The starting design is a 73-residue minibinder that lies against a DUF5615 family PIN-like protein from Chromatiaceae, using its first and third helices and both terminal loops.

Target sequence: MKLLLDMNLSPVWVSLLGTAGWETVHWSAVGDASTSDLHIMGWAKEHGYCVVTNDLDFSAILAATRADGPSVIQIRGQDLAPDSLGQTLITVLRNHADALTDGAILTLDLRTARVRRLPLR

Starting binder: RPPPPLSRATILFILRLMRNLAERLREAGAEDDPEEDRDIAQVMRRAERGEPGFPEEFDRVFRRFLRRNGLRQ

Predicted starting complex, target first:
């Protein structure tokens, strides 16, 4: 699976997730910072990316539209730095890689991960 | 930098998202927008047929949709 980081996450995540074995890109290398969430979702789906984000908008769009993708990895919490969260995220992604490849929302809240298969009800 | 151009398949995917989202917003109490519904349907037909100008029409319809529904542009 490939990972797309939204503008709200540090580009430092690119090297960490890349070293863990996933092709990873930050949106700043792809397009305009003001690009809408719907456009980013369309681009991610076309190019086979899972979206990594710290906000609720992508998950809310997936829920409202009953779309079958792209997969979204939603990180919740106060400290989103790779030094503090990185190994937890890597472990969680490895544990759920098949679901994320097939279409899922993964929510990581502190050290708890929840996975919901797409499309949502 | 401008966002990358979208393929026809991706434009159709986004148009389906917009239609479904508009339906959910109406269920949550938003007012009907028959002009928006017609515009989405028309650009979908043009994109399905590969008619010239559908990407520019998509841009116009998409920007209006974001503005009208208070979504991030």
């Amino acid at each position: 699976m490939k990972l797309l980081l939204d503008m709200n996450l540090s580009p430092v995540w690119v090297s960490l997730l890349g070293t863990a074995g996933w092709e990873t890109v930050h949106w700043s290398a792809v397009g305009d910072a003001s690009t809408s969430d719907l456009h980013i979702m369309g681009w991610a789906k076309e190019h086979g990316y899972c979206v990594v984000t710290n906000d609720l908008d992508f998950s809310a769009i997936l829920a409202a539209t009953r779309a079958d993708g792209p997969s979204v990895i939603q990180i919740r919490g106060q400290d989103l730095a790779p030094d503090s969260l990185g190994q937890t995220l890597i472990t969680v992604l490895r544990n759920h890689a098949d679901a994320l490849t097939d279409g899922a929302i993964l929510t990581l809240d502190l050290r708890t991960a929840r996975v919901r298969r797409l499309p949502l009800r | 930098r401008p966002p990358p151009p979208l393929s026809r398949a991706t434009i159709l995917f986004i148009l389906r998202l917009m239609r479904n989202l508009a339906e959910r917003l109406r269920e949550a109490g938003a007012e009907d927008d028959p002009e928006e519904d017609r515009d989405i349907a028309q650009v979908m037909r043009r994109a399905e047929r590969g008619e010239p100008g559908f990407p520019e029409e998509f841009d116009r319809v998409f920007r209006r949709f974001l503005r009208r529904n208070g979504l991030r542009q």

The binder's proline-rich N-terminus runs over target W27, V30, H39 and W43. Helix 1 sets T10, F13 and I14 around target G42 and reaches target T65 with L17 and N20, while helix 3 puts F62 and F65 on target L38. All structures and binding changes here are computed, with nothing measured in the lab.

## Mutant 1: N20R

Predicted affinity after N20R stands above that of the starting design. On helix 1, N20 touches target T65 and hydrogen bonds to its backbone. Arginine keeps the packing but shows no hydrogen bond in this model, so the contacts do not explain the gain. N20R joins the baseline, the best design so far, on which each new mutant is built.

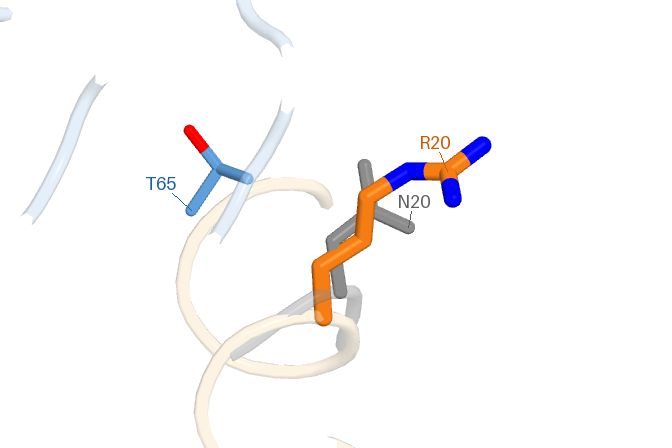
N20R beside target T65, with the old side chain gray, the new one orange and the target's residues blue. In every panel, a dashed line is a polar contact in that particular model; the text goes by what most predictions agree on, which may be fewer bonds.

## Mutant 2: I14S+F62Y

I14S+F62Y is predicted to bind far more loosely than the baseline. I14 on helix 1 covers target G42, and F62 on helix 3 covers target L38 and H39. The mutant cannot be placed reliably and is dropped. Adding hydroxyls to this nonpolar packing may be costly, but the two effects cannot be separated.

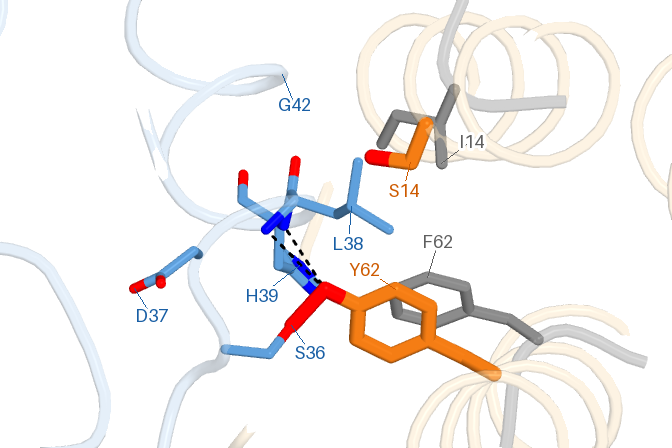
I14S and F62Y with target S36, D37, L38, H39 and G42.

## Mutant 3: L17D

L17D yields a much looser binder in the prediction and is discarded. L17 sits midway along helix 1 against target L38 and T65, and with aspartate there no dependable binding arrangement emerges. The likely reason is that a short, charged side chain gives up hydrophobic contact and is expensive to bury.

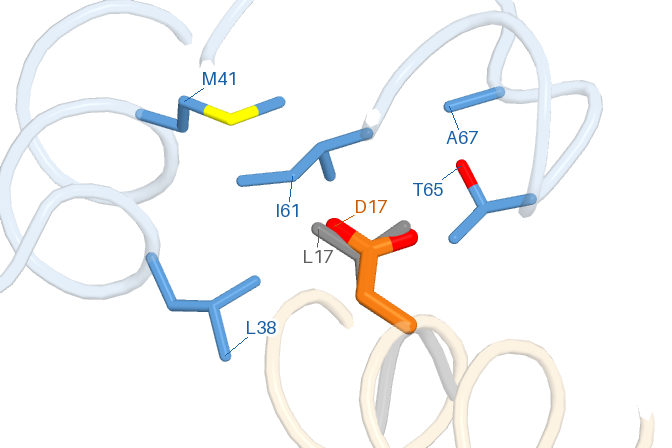
L17D laid onto the earlier design's pose, with target L38, M41, I61, T65 and A67.

## Mutant 4: R1M+R72T

R1M+R72T keeps predicted affinity at about baseline. At the N-terminus, methionine gives up arginine's hydrogen bond to the target A29 backbone, but touches target V30 and pairs backbone to backbone with target D32. In the C-terminal loop, R72 only grazes target A33 and S36, and threonine finds no lasting contact. Binder S7 gains a backbone hydrogen bond to target E46. These small exchanges may cancel, and neither substitution is kept.

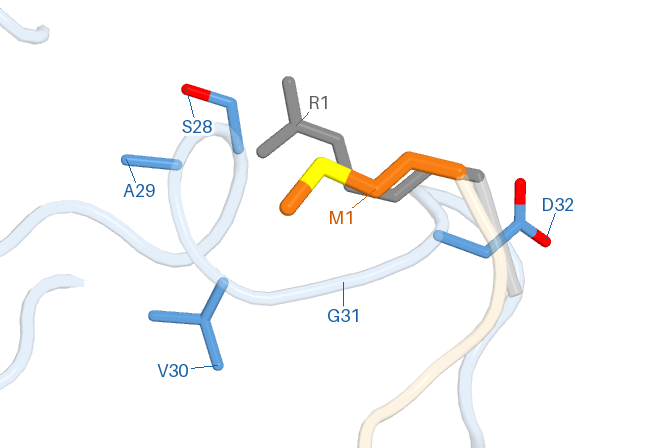
R1M beside target S28 through D32.

## Mutant 5: L17V+L21F

Modelled affinity after L17V+L21F falls far below the baseline. Both helix 1 leucines rest on target L38 and T65, and the mutant has no trustworthy pose. Valine is shorter and phenylalanine bulkier, so hydrophobicity without the matching shape seems insufficient, though either change could be responsible. Both leucines stay.

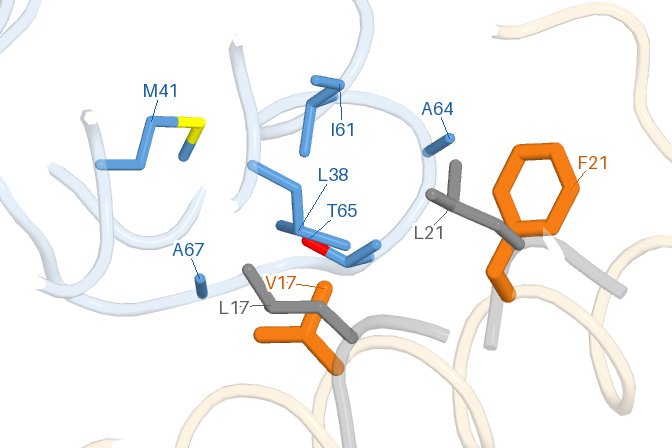
L17V and L21F with target L38, M41, I61, A64, T65 and A67.

## Mutant 6: R20Y

The prediction flags R20Y as far looser than the baseline. Tyrosine lies against target T65 just as arginine does, so the contacts leave the loss unexplained. A rigid ring may suit this end of the target helix less well than a flexible, positive side chain. R20 stays.

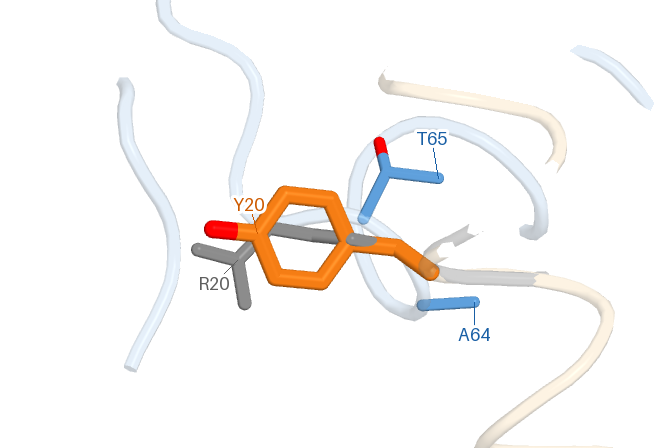
R20Y beside target A64 and T65.

## Mutant 7: L6P+L71F

Applied to this binder, L6P+L71F gives weaker predicted binding and is set aside. Position 6 touches target H39 before and after, while loop position 71 has no stable contact either way. The losses are elsewhere: binder P3 leaves target H39, P4 leaves target W43, and T10 stops packing against target E46. Proline may restrict the N-terminal loop and displace its neighbours, although L71F cannot be ruled out.

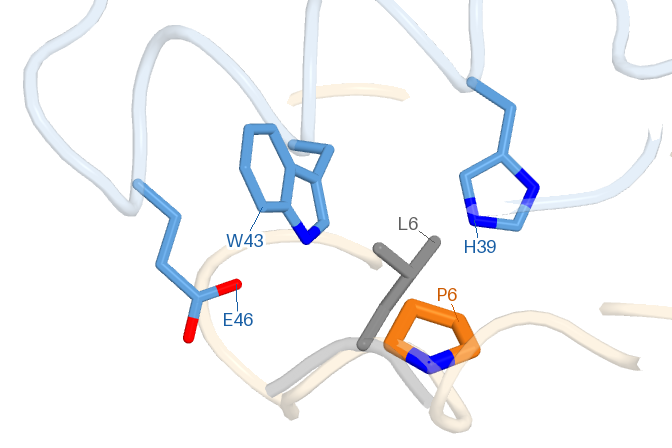
L6P with target H39, W43 and E46.

## Mutant 8: F65M

Against the baseline, F65M sharply lowers computed affinity. Both side chains only brush target L38 from helix 3, so direct contact says little. Nearby, binder F62 loses target H39 and picks up target S36, suggesting that the F65 ring helps hold its neighbour in position. F65 is retained.

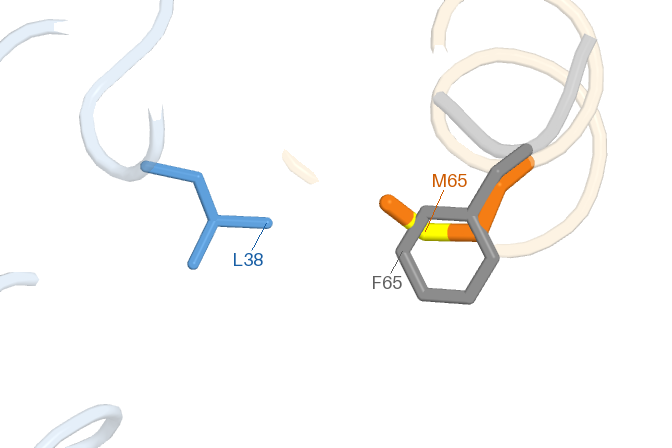
F65M beside target L38.

## Mutant 9: R1K+T10A

Expected affinity after R1K+T10A rises above the baseline. Lysine keeps the hydrogen bond to the target A29 backbone, adds packing against target A29 and V30, and pairs its backbone with target D32. On helix 1, alanine loses threonine's contact with target G42 and its hydrogen bond to target E46, though it still touches that glutamate. Binder F13 now reaches target P70.

A smaller residue at position 10 may let the helix settle better, but this pair cannot show which substitution helps. Both are carried forward.

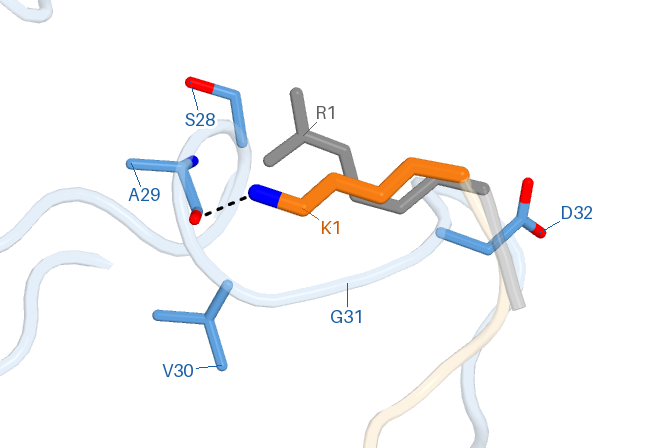
R1K beside target S28 through D32.

## Mutant 10: R24A

R24A is predicted to be about indistinguishable from the baseline and is not adopted here. R24 on helix 1 touches target A64 and hydrogen bonds to its backbone, but also lies near the positive target residues R66 and R121. Alanine just skims target A64. Losing the bond and relieving the repulsion may roughly offset each other.

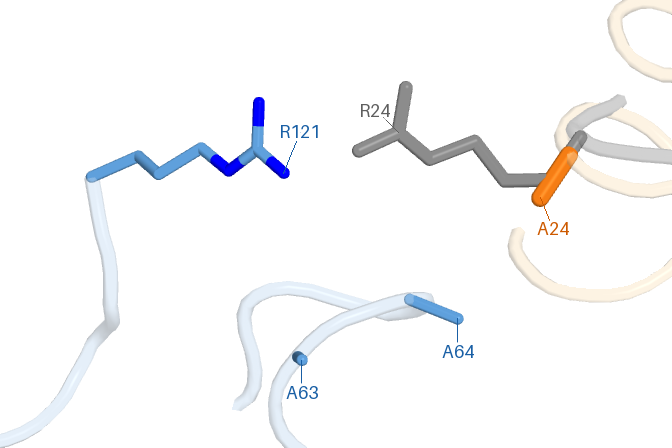
R24A with target A63, A64 and R121.

## Mutant 11: L21F

L21F alone yields a far looser modelled binder. Leucine sits on target L38 and T65, whereas phenylalanine lands on target A64. Binder F62 also gains contact with target S36 as binder L66 loses it. The ring probably cannot fit the leucine's space, which could be enough to account for mutant 5 and leaves the effect of L17V unknown. L21 stays.

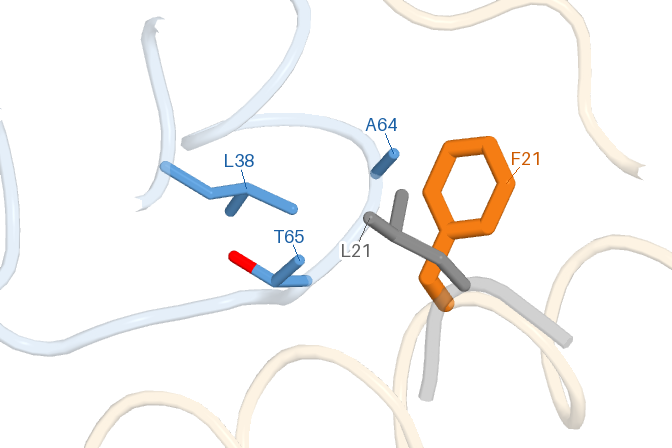
L21F with target L38, A64 and T65.

## Mutant 12: K1V+R20Y

K1V+R20Y greatly lowers predicted affinity, and the baseline is unchanged. Valine loses lysine's contacts with target A29, V30 and D32 and merely grazes target G31. Tyrosine still touches target T65 but lacks the hydrogen bond that R20 makes to its backbone in the current baseline. R20Y is already damaging alone, so the cost of K1V is uncertain.

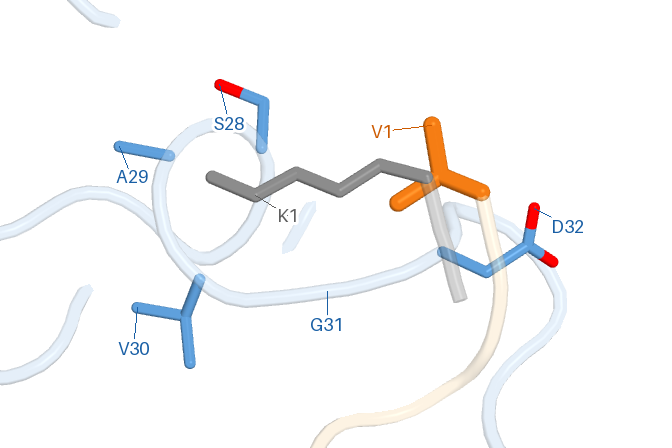
K1V beside target S28 through D32.

## Mutant 13: R24W

Computed affinity after R24W stands roughly level with the baseline, so it is not kept. Tryptophan still rests on target A64, giving up both the hydrogen bond and the positive charge near target R66 and R121. Since alanine fares similarly, side-chain size seems to matter little here.

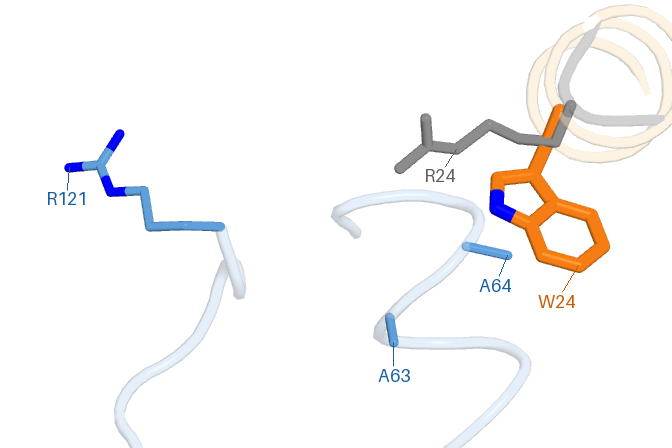
R24W with target A63, A64 and R121.

## Mutant 14: R72Y

R72Y comes out about the same as the baseline in predicted binding and is left behind. In this baseline R72 touches target S34 and hydrogen bonds to its backbone, while tyrosine makes no persistent contact. Together with mutant 4, this suggests that the side chain contributes little.

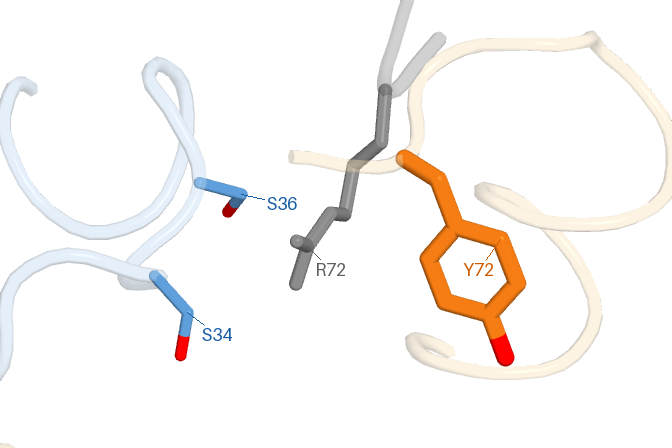
R72Y with target S34 and S36.

## Mutant 15: I14V+R24A+L25A+G50D

I14V+R24A+L25A+G50D yields a tighter predicted binder, and all four substitutions enter the baseline. Valine keeps isoleucine's contact with target L38 but releases target G42. A24 only skims target A64, shedding arginine's hydrogen bond and its like-charge pairing with target R66 and R121. Position 25 on helix 1 and loop position 50 have no consistent target contact before or after. Binder P3 gains target W27 and T35.

Less bulk over target G42 may again improve the fit, but no single substitution can be credited, and R24A alone is about neutral.

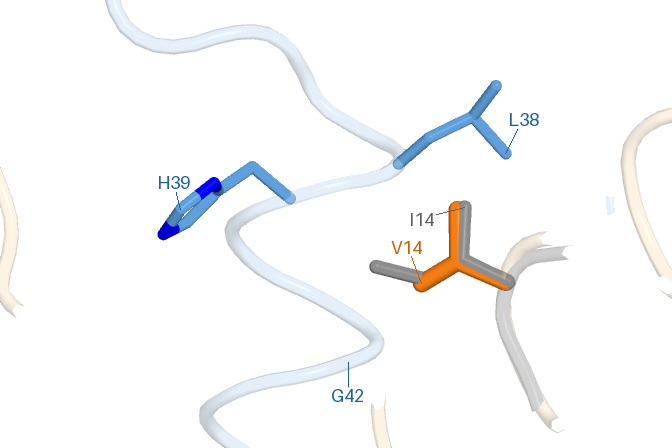
I14V with target L38, H39 and G42.

## Mutant 16: A10T

Relative to the new baseline, A10T lowers expected affinity by a large margin. Threonine regains its contact with target G42 and its hydrogen bond to target E46, yet binder F13 loses target P70 and binder V14 loses target L38. The branched side chain probably props helix 1 away from the surface, costing more than the bond returns. This reversal isolates position 10 and supports a role for T10A in mutant 9. A10 stays.

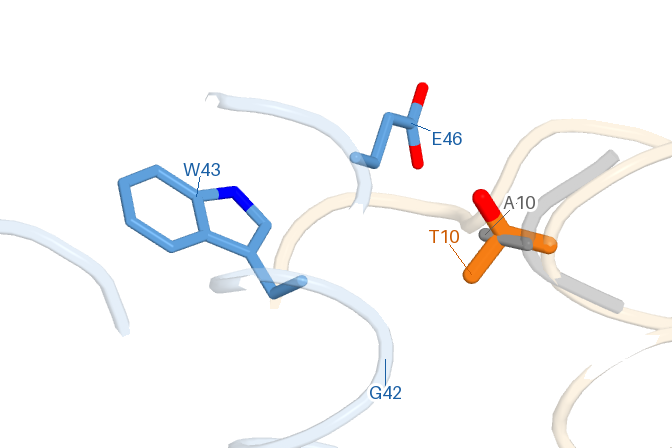
A10T with target G42, W43 and E46.

## Mutant 17: F13M+L17G+F65L+R72Q

Predicted affinity after F13M+L17G+F65L+R72Q is far below the baseline, and the set is rejected. Beforehand, F13 covers target G42, K45 and P70, and L17 covers target L38, M41 and T65. F65 meets target L38, while R72 brushes target S36 and D37. The mutant has no reliable placement to compare. Glycine removes a central side chain and tends to destabilize helices, and two aromatic rings go as well, so several causes are plausible.

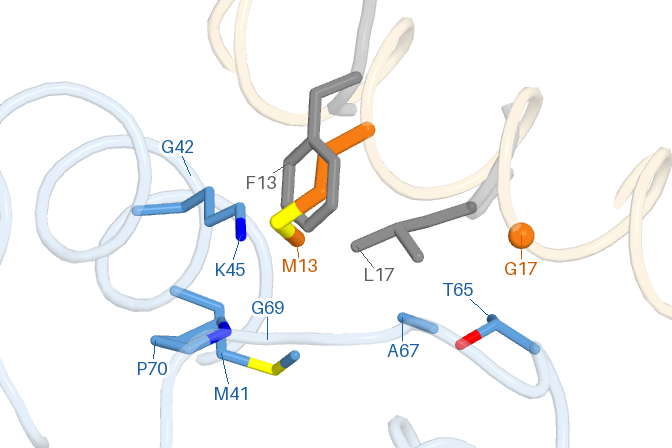
F13M and L17G with target residues including M41, G42, K45, T65 and P70.

## What the predictions favor

The best design is mutant 15, which carries R1K+T10A+I14V+N20R+R24A+L25A+G50D and is predicted to bind far better than the start.

Final binder: KPPPPLSRAAILFVLRLMRRLAEAAREAGAEDDPEEDRDIAQVMRRAERDEPGFPEEFDRVFRRFLRRNGLRQ

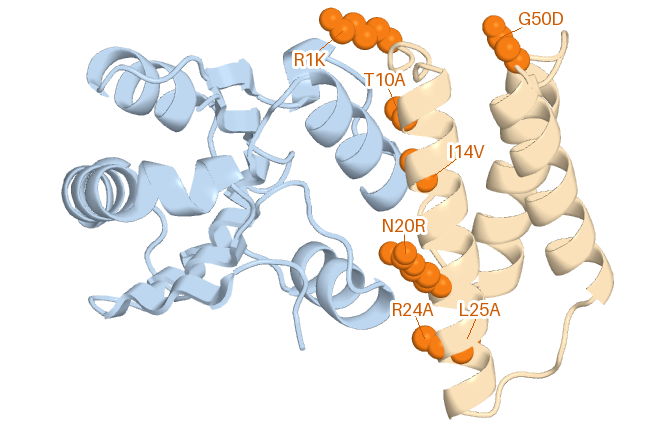
The final complex, with the target pale blue, the binder pale orange and side chains that differ from the start as orange spheres.

The predictions favor a closely fitted hydrophobic cluster around target L38, built from binder V14, L17, L21, F62 and F65. That means leucines at 17 and 21 and phenylalanines on helix 3, with single substitutions backing the choices at 17, 21 and 65. Where helix 1 crosses target G42 and E46, they favor a small alanine at position 10, which appears to leave F13 free to reach target P70.

Toward the edges, arginine at 20 suits target T65 better than asparagine or tyrosine. The N-terminal loop adds hydrogen bonds from K1 to target A29 and D32 and from S7 to target E46, with nonpolar packing from binder P3, P4 and L6 in between. Binder positions 24 and 72 tolerate quite different side chains.

The clearest things to avoid for predicted binding are a negative charge at 17, an aromatic ring at 20 or 21, methionine at 65 and threonine at 10, despite its extra hydrogen bond. Hydroxyls at 14 and 62, proline at 6 and glycine at 17 are also suspect, though each appears only alongside other substitutions.